The target is a DUF6591 domain-containing protein from Paratractidigestivibacter sp., possibly a single domain of it.

Target sequence: MWESDSLFKVSIESPRELTELTWPTVGPASVVPAPESTMGKTDVNTSDRYCVWIGNTPIKSYSAYVDKLMSAGFNVDYSRSEKWFKAKNAEGYDILAEYLGYDTMYIWVDVPEE

Starting antibody Fv, numbered sequentially along each chain: VH: EVKLLESGGGLVQPGGSLKLSCAASGFTFSTQHMNWVRQAPGKGLEWIGEIYPTIGFRNYTPSLKDKFIISRDNAKNTLYLQMIKVRSEDTALYYCVRVNRLKSSFESWGQGTLVTVSA VL: QAVVTQESALTTSPGETVTLTCRSSTGADPSLLRANWVQEKPDHLFTGLIGGTSNRIPGVPARFSGSLIGDKAALTITGAQTEDEAIYFCALDYDLVWVFGGGTKLTVL

The predicted pose of the binder on its target:
Amino acid sequence: MWESDSLFKVSIESPRELTELTWPTVGPASVVPAPESTMGKTDVNTSDRYCVWIGNTPIKSYSAYVDKLMSAGFNVDYSRSEKWFKAKNAEGYDILAEYLGYDTMYIWVDVPEE
Amino acid sequence: EVKLLESGGGLVQPGGSLKLSCAASGFTFSTQHMNWVRQAPGKGLEWIGEIYPTIGFRNYTPSLKDKFIISRDNAKNTLYLQMIKVRSEDTALYYCVRVNRLKSSFESWGQGTLVTVSA
Amino acid sequence: QAVVTQESALTTSPGETVTLTCRSSTGADPSLLRANWVQEKPDHLFTGLIGGTSNRIPGVPARFSGSLIGDKAALTITGAQTEDEAIYFCALDYDLVWVFGGGTKLTVL
């Protein structure tokens, strides 16, 4: 169970069954650097949106992944907290990366708005 | 046009249970983070919690965690709120809200369904 | 426990600029609280205005803008109109937990 303080408690209802995940080479995820961990589970996968849970990602690895996202061009209109990051790239792809606890992060990428 | 329509409200006695529904249309429901918010009579808004699109990460206001269960049925485009052992302070309008977590915005609101807890 | 504080009421006139504010009790950096602004009109008609501190939700009139002023989030209505008379709620994101303020009743007369 994740405990931070009285207002910031986040509950993952049960451990996700994470399995080997191949990072997509087409669609929204194709412009996003693959995370180091390959243990994951896809939440949303459409032509416009890719959302995924990635395990085996302690907070330091999450932070390093955010650095990798910024180096890959996700540094437009960005905001960064200890546990979440949002930015766009030059093409207008919009990304959110969240650290949810239990060595698990959530990645959300949307294609540019029309 | 985005539409969110809550239902299932009504009169319930303290200690009772009630399950609210929210029918969604006008967007691809299965890709959206959905939320419940309530407003007691003459009061402000209180965020109840959220549910992620397909694999049930649920997050609640900590003081409300054991009072509610948020669930969804993507095949039916329906969001649910199970209320457990209701008390008089649970009397409120209950709103279904589509929140875009990427943009951090409360984008679409339903009309609300009234739950009245009365002895 | 975090408390989100808003003015209880403000009065303005058509054509004037008015600013509503939203303060966190925790002292957290307001840029990291991703403020939301929501309008309530009779009867309990809620419309989202601003998300992520400053991002206008599609379809919202350009006279509404969000910003930071000191330690507060702010909603500014530039050129208020009579239909802007409403209750305005602020919500702050405390690390995945939203907390609403008490709402500001704006009177336009």
């Amino acid at each position: 169970m994740w405990e931070s303080d009285s207002l910031f408690k986040v509950s993952i209802e049960s451990p996700r069954e994470l399995t080997e995940l191949t990072w997509p080479t087409v669609g929204p995820a194709s412009v996003v650097p693959a995370p180091e961990s390959t243990m994951g589970k896809t939440d949303v996968n459409t032509s416009d949106r890719y959302c995924v849970w990635i395990g085996n990602t302690p907070i330091k690895s999450y932070s390093a992944y955010v650095d990798k996202l910024m180096s890959a061009g996700f540094n437009v209109d960005y905001s960064r907290s200890e546990k979440w990051f949002k930015a766009k790239n030059a093409e207008g792809y919009d990304i959110l990366a969240e650290y949810l606890g239990y060595d698990t992060m959530y990645i959300w990428v949307d294609v540019p708005e029309e | 046009e985005v539409k969110l329509l809550e239902s299932g409200g009504g009169l319930v006695q303290p200690g009772g249970s009630l399950k609210l529904s929210c029918a969604a249309s006008g967007f691809t429901f299965s890709t959206q983070h959905m939320n419940w918010v309530r407003q007691a009579p003459g009061k402000g808004l209180e965020w109840i919690g959220e549910i992620y699109p397909t694999i049930g990460f649920r997050n609640y206001t900590p003081s409300l965690k054991d009072k509610f269960i948020i669930s969804r049925d993507n095949a039916k485009n329906t969001l649910y709120l199970q209320m457990i052992k209701v008390r008089s302070e649970d009397t409120a309008l209950y709103y279904c809200v589509r929140v875009n977590r990427l943009k951090s915005s409360f984008e679409s609101w339903g009309q609300g369904t009234l739950v009245t807890v009365s002895a | 426990q975090a408390v989100v504080t808003q003015e209880s009421a403000l009065t303005t006139s058509p054509g004037e600029t008015v600013t509503l504010t939203c303060r966190s009790s925790t002292g957290a950096d307001p840029s990291l609280l991703r403020a939301n602004w929501v309008q309530e009109k009779p009867d309990h008609l809620f419309t989202g205005l601003i998300g992520g501190t400053s991002n206008r939700i599609p379809g919202v009139p350009a006279r509404f803008s969000g910003s930071l002023i000191g330690d507060k989030a702010a909603l500014t209505i530039t050129g208020a109109q009579t239909e802007d008379e409403a209750i305005y709620f602020c919500a702050l994101d405390y690390d995945l937990v939203w907390v609403f303020g008490g709402g500001t009743k704006l009177t336009v007369l």

Every structure and every effect on binding here is a computational prediction, not a measurement.

## Round 1: heavy 101

R to T at heavy position 101, in CDR-H3, is computed to be negative for binding relative to the starting design. The arginine forms a salt bridge with target E98 and lies against target W108. Threonine keeps the W108 contact but is short and uncharged, and losing the bridge is the likely cost. Light L96 now touches target E98 but cannot pair with its charge. The starting design remains the incumbent.

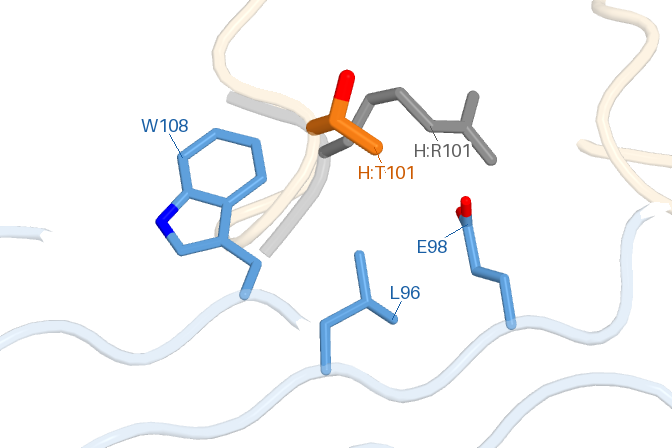
R to T at heavy position 101 with target L96, E98 and W108, showing the old side chain in gray, the new one in orange and the target in blue. Only one of the repeated predictions is pictured each time, with dashes for its possible hydrogen bonds; a bond that most other predictions lack is treated as absent in the text.

## Round 2: heavy 53

The variant with P to Y at heavy position 53, in CDR-H2, is predicted to bind much less strongly. Proline rests against target D43 and V44. Tyrosine keeps both contacts and adds a hydrogen bond to the D43 backbone, so the local contacts do not explain the drop. The loop may depend on proline's compact, rigid ring. Elsewhere, light D95 gains a hydrogen bond to target S81 but nears the like charge of target E82. Proline stays.

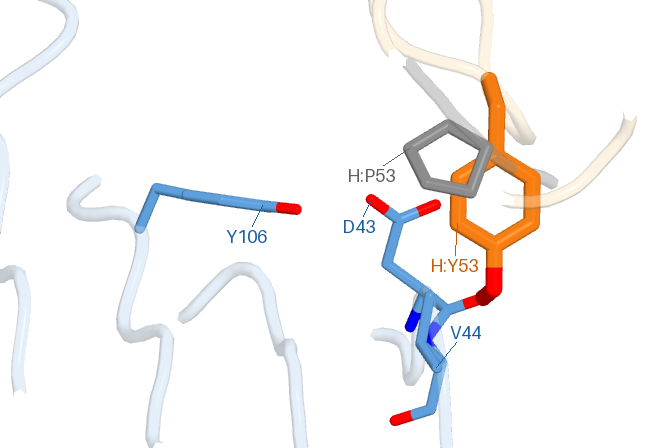
P to Y at heavy position 53, with target D43, V44 and Y106.

## Round 3: heavy 54 and light 94

With T to W at heavy position 54 (CDR-H2) and Y to M at light position 94 (CDR-L3), the predicted binding outlook is strongly negative. Threonine hydrogen-bonds to both the side chain and backbone of target D43. Tryptophan still touches D43 but keeps only the bond to its backbone. Methionine, meanwhile, loses the tyrosine's contact with target F8. Either loss could matter, and neither substitution is kept.

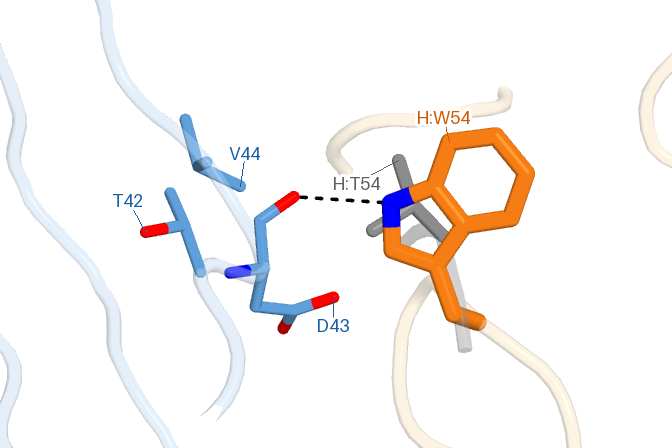
T to W at heavy position 54, with target T42, D43 and V44.

## Round 4: light 97

For V to M at light position 97, in CDR-L3, the predicted affinity holds about steady. Neither side chain makes lasting contact with the target, which plausibly explains the indifference. Heavy N100 picks up a contact with target W108, without evident benefit. The incumbent is unchanged.

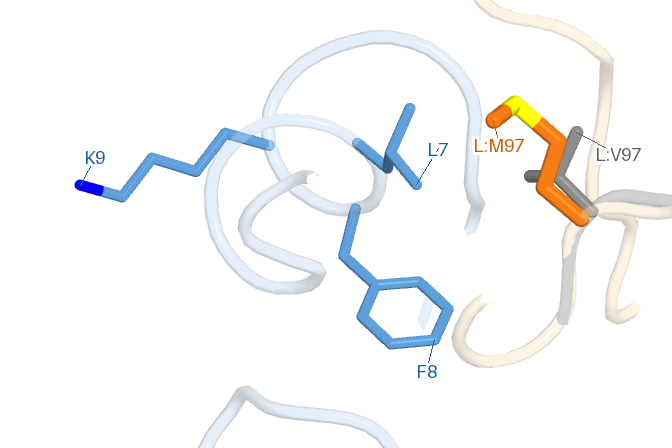
V to M at light position 97, with target L7, F8 and K9.

## Round 5: heavy 57

Computed against the incumbent, F to Y at heavy position 57, in CDR-H2, is roughly flat for binding. Phenylalanine sits against target I12 and W53. Tyrosine instead meets target S11 and L100 and hydrogen-bonds to the L100 backbone. This looks like an even trade of hydrophobic contacts for a partly polar set. Phenylalanine is retained.

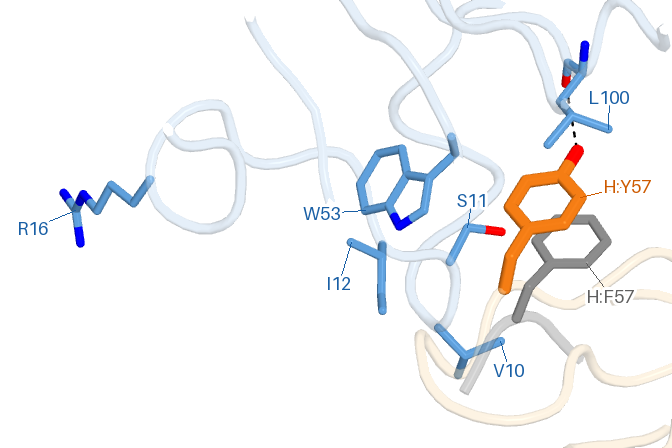
F to Y at heavy position 57, with target V10, S11, I12, R16, W53 and L100.

## Round 6: heavy 53 and 57

The variant with P to F at heavy position 53 and F to P at heavy position 57 is expected to bind far less strongly. The new ring at 53 reaches beyond target D43 and V44 to R49, C51 and W108, while proline at 57 loses hold of the target. Nearby contacts also disappear: heavy T31 with target V44, heavy H33 with target Y106, and heavy T54 with target D43. Bulk at 53 may displace its neighbours, but the two substitutions cannot be separated. Both are dropped.

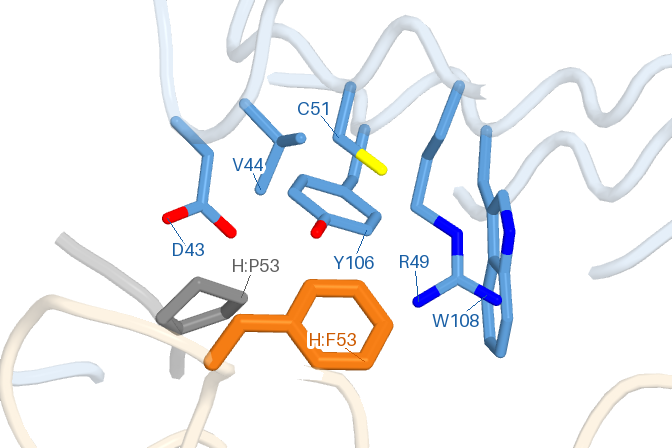
P to F at heavy position 53, with target D43, V44, R49, C51, Y106 and W108.

## Round 7: heavy 52 and 53

For Y to D at heavy position 52 with P to M at heavy position 53, both in CDR-H2, the modelled binding outlook is strongly negative. In the incumbent, the tyrosine lies against target W53 and Y106 and hydrogen-bonds to target E98. The variant cannot be placed reliably on the target, so its contacts are unknown. Aspartate would remove a ring and bring negative charge near E98, while methionine would loosen the loop. Neither goes forward.

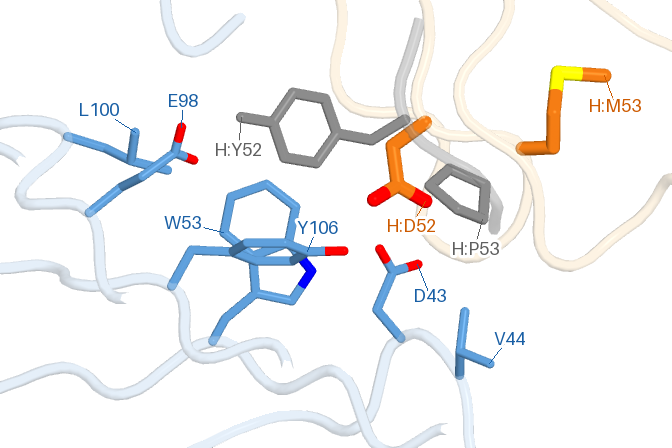
Y to D at heavy position 52 and P to M at heavy position 53, laid onto the earlier design's pose, with target D43, V44, W53, E98, L100 and Y106.

## Round 8: heavy 52 and light 32

With Y to I at heavy position 52 and L to R at light position 32 (CDR-L1), the predicted affinity declines sharply. Isoleucine touches target D43 and Y106 but gives up W53 and the hydrogen bond to E98. Arginine only grazes target S81 and W84, where leucine sat snugly. Both halves of the Fv loosen their contact with a target tryptophan, so either could be responsible. The incumbent stands.

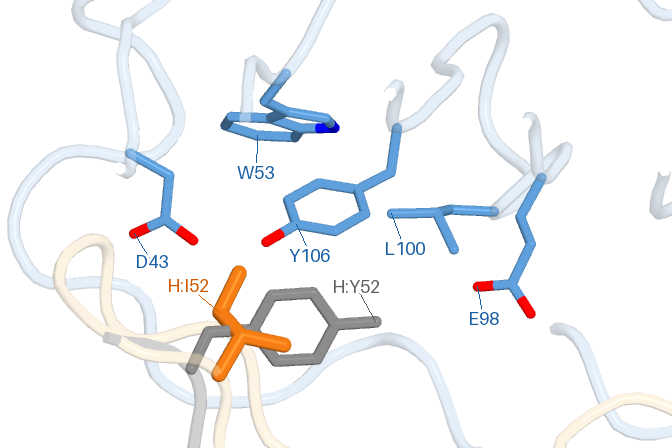
Y to I at heavy position 52, with target D43, W53, E98, L100 and Y106.

## Round 9: heavy 52 and light 57

Together, Y to F at heavy position 52 and I to V at light position 57 (CDR-L2) are computed to be positive for binding. Phenylalanine loses the hydrogen bond to target E98, keeps W53 and Y106, and adds L100. A plain ring may suit these largely hydrophobic surroundings better. Light 57 has no stable target contact before or after, making heavy 52 the likelier contributor, though it is not tested alone. Both substitutions enter the new incumbent.

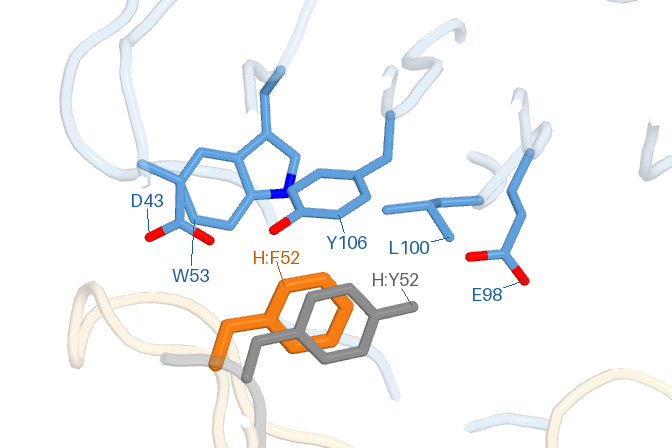
Y to F at heavy position 52, with target D43, W53, E98, L100 and Y106.

## Round 10: light 96

The variant with L to F at light position 96, in CDR-L3, is predicted to bind more strongly. Leucine touches target V10 and L100. Phenylalanine leaves V10, keeps L100 and reaches K83, W84 and E98, suggesting that a broad, flat ring covers this surface better. Heavy N100 also gains contact with target W108, while heavy F57 loses target S14. This variant becomes the incumbent.

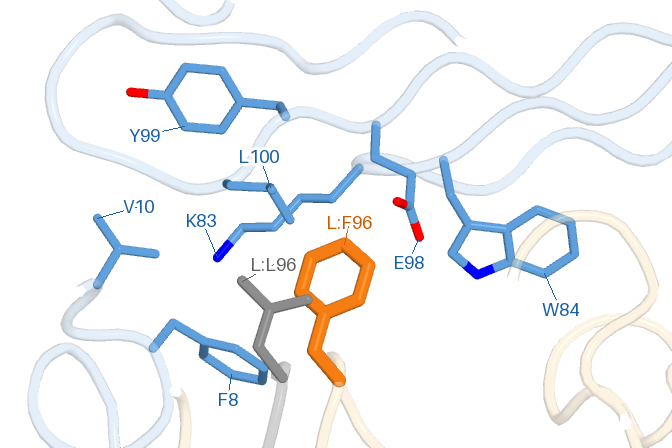
L to F at light position 96, with target F8, V10, K83, W84, E98, Y99 and L100.

## Round 11: heavy 31

For T to N at heavy position 31, in CDR-H1, the predicted binding outlook is about neutral. Both small polar side chains lean on target V44, so little changes at the interface. The incumbent keeps threonine.

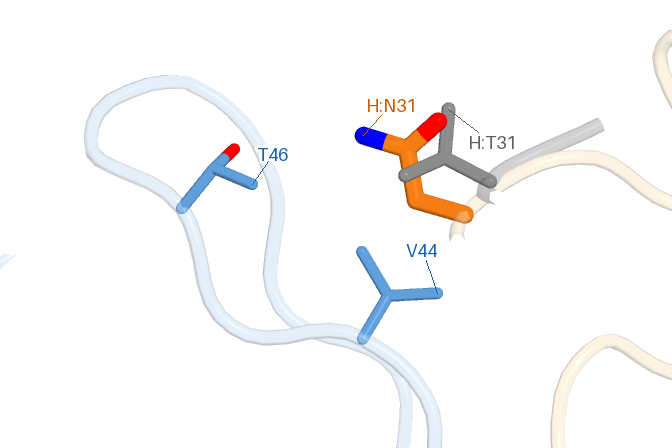
T to N at heavy position 31, with target V44 and T46.

## Round 12: heavy 52

For F to W at heavy position 52, the modelled affinity falls steeply. Tryptophan meets the same target residues as phenylalanine: W53, L100 and Y106. The losses appear elsewhere, as heavy N100 parts from target W108 and light F96 from target W84. The larger double ring may keep the other loops from seating fully. Phenylalanine stays.

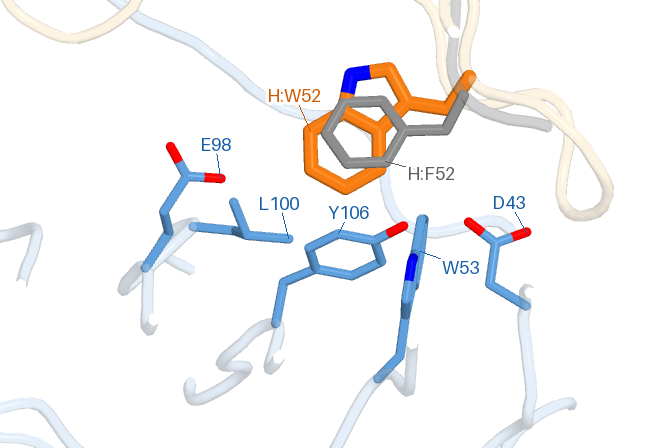
F to W at heavy position 52, with target D43, W53, E98, L100 and Y106.

## Round 13: heavy 31 and 56

T to I at heavy position 31 with G to D at heavy position 56 (CDR-H2) is computed to be roughly flat for binding. Isoleucine preserves the contact with target V44. Position 56 stays peripheral, brushing target S11 as glycine and I12 as aspartate. Heavy N100 loses target W108 at no clear cost, which suggests that this contact alone decides little. Neither substitution is adopted.

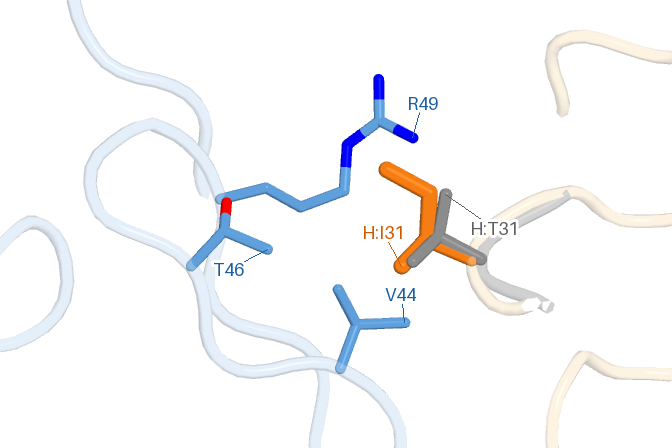
T to I at heavy position 31, with target V44, T46 and R49.

## Round 14: heavy 31 and 54

The variant with T to N at heavy position 31 and T to Q at heavy position 54 is expected to bind more strongly. Asparagine still touches target V44. Glutamine stays against target D43, and threonine's side-chain hydrogen bonds give way to bonds from the backbone of position 54 to both K41 and D43.

The pose also shifts. Heavy I55 gains contact with target D43 and Y106, and the heavy G56 backbone bonds to target E17. In exchange, heavy F52 leaves target W53, light L32 leaves target S81, and light D95 loses a salt bridge with target K83. Since asparagine alone was neutral in round 11, the gain likely comes from glutamine or the pairing, perhaps by reseating CDR-H2. Both are kept.

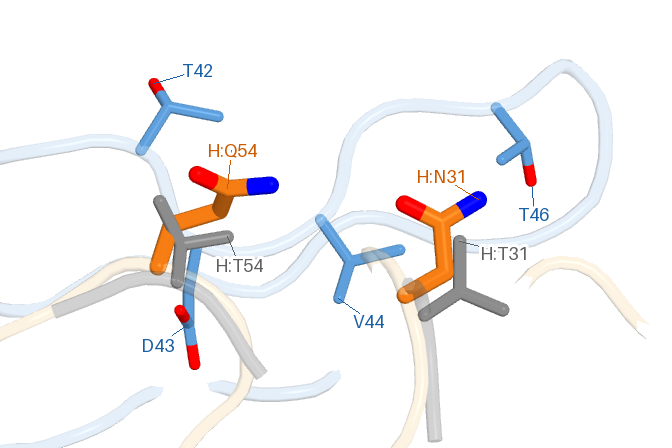
T to Q at heavy position 54 and T to N at heavy position 31, with target T42, D43, V44 and T46.

## The resulting design

The round 14 variant is the best overall. It carries heavy N31, F52 and Q54 with light V57 and F96, and is predicted to bind far better than the start, with a confidently modelled interface.

Final sequences: VH: EVKLLESGGGLVQPGGSLKLSCAASGFTFSNQHMNWVRQAPGKGLEWIGEIFPQIGFRNYTPSLKDKFIISRDNAKNTLYLQMIKVRSEDTALYYCVRVNRLKSSFESWGQGTLVTVSA VL: QAVVTQESALTTSPGETVTLTCRSSTGADPSLLRANWVQEKPDHLFTGLIGGTSNRVPGVPARFSGSLIGDKAALTITGAQTEDEAIYFCALDYDFVWVFGGGTKLTVL

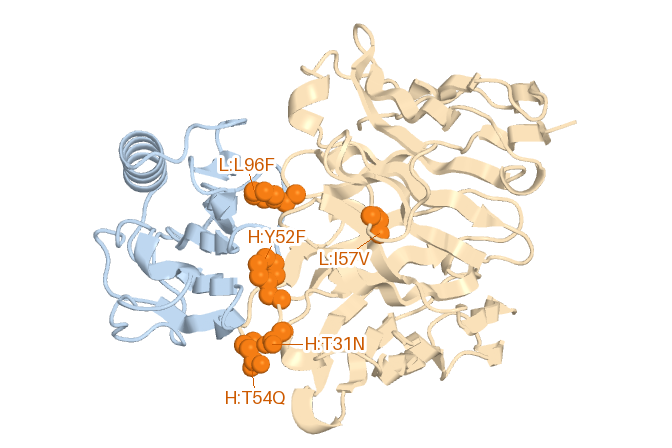
The final complex, with the target in pale blue, the binder in pale orange and the side chains that differ from the start as orange spheres.

## What the predictions favor

The target mainly offers a strand surface rich in aromatic residues, with acidic groups among them. The predictions favor phenylalanine at heavy 52, against target L100 and Y106, and at light 96, against target K83, W84 and E98. They also favor keeping arginine at heavy 101 to pair with E98.

Along target K41 to V44, the preferred arrangement is proline at heavy 53 followed by glutamine at heavy 54, with the loop backbone supplying hydrogen bonds. Heavy 57 accepts phenylalanine or tyrosine, while heavy 31 and light 97 tolerate the changes tried.

Other contacts in the final model are not tested individually. Heavy H33 meets target Y106 and W108, heavy I55 meets W53 and Y106, and heavy L102 nestles near L96 and W108. Light L32 and R34 lie against target W84, and salt bridges join light R34 to target E98 and heavy K103 to target E113.

The predictions argue against tryptophan at heavy 52, tyrosine at heavy 53 and threonine at heavy 101. Non-aromatic residues at heavy 52, other replacements of heavy P53, tryptophan at heavy 54, proline at heavy 57, arginine at light 32 and methionine at light 94 are also suspect, although each fares badly only as part of a pair.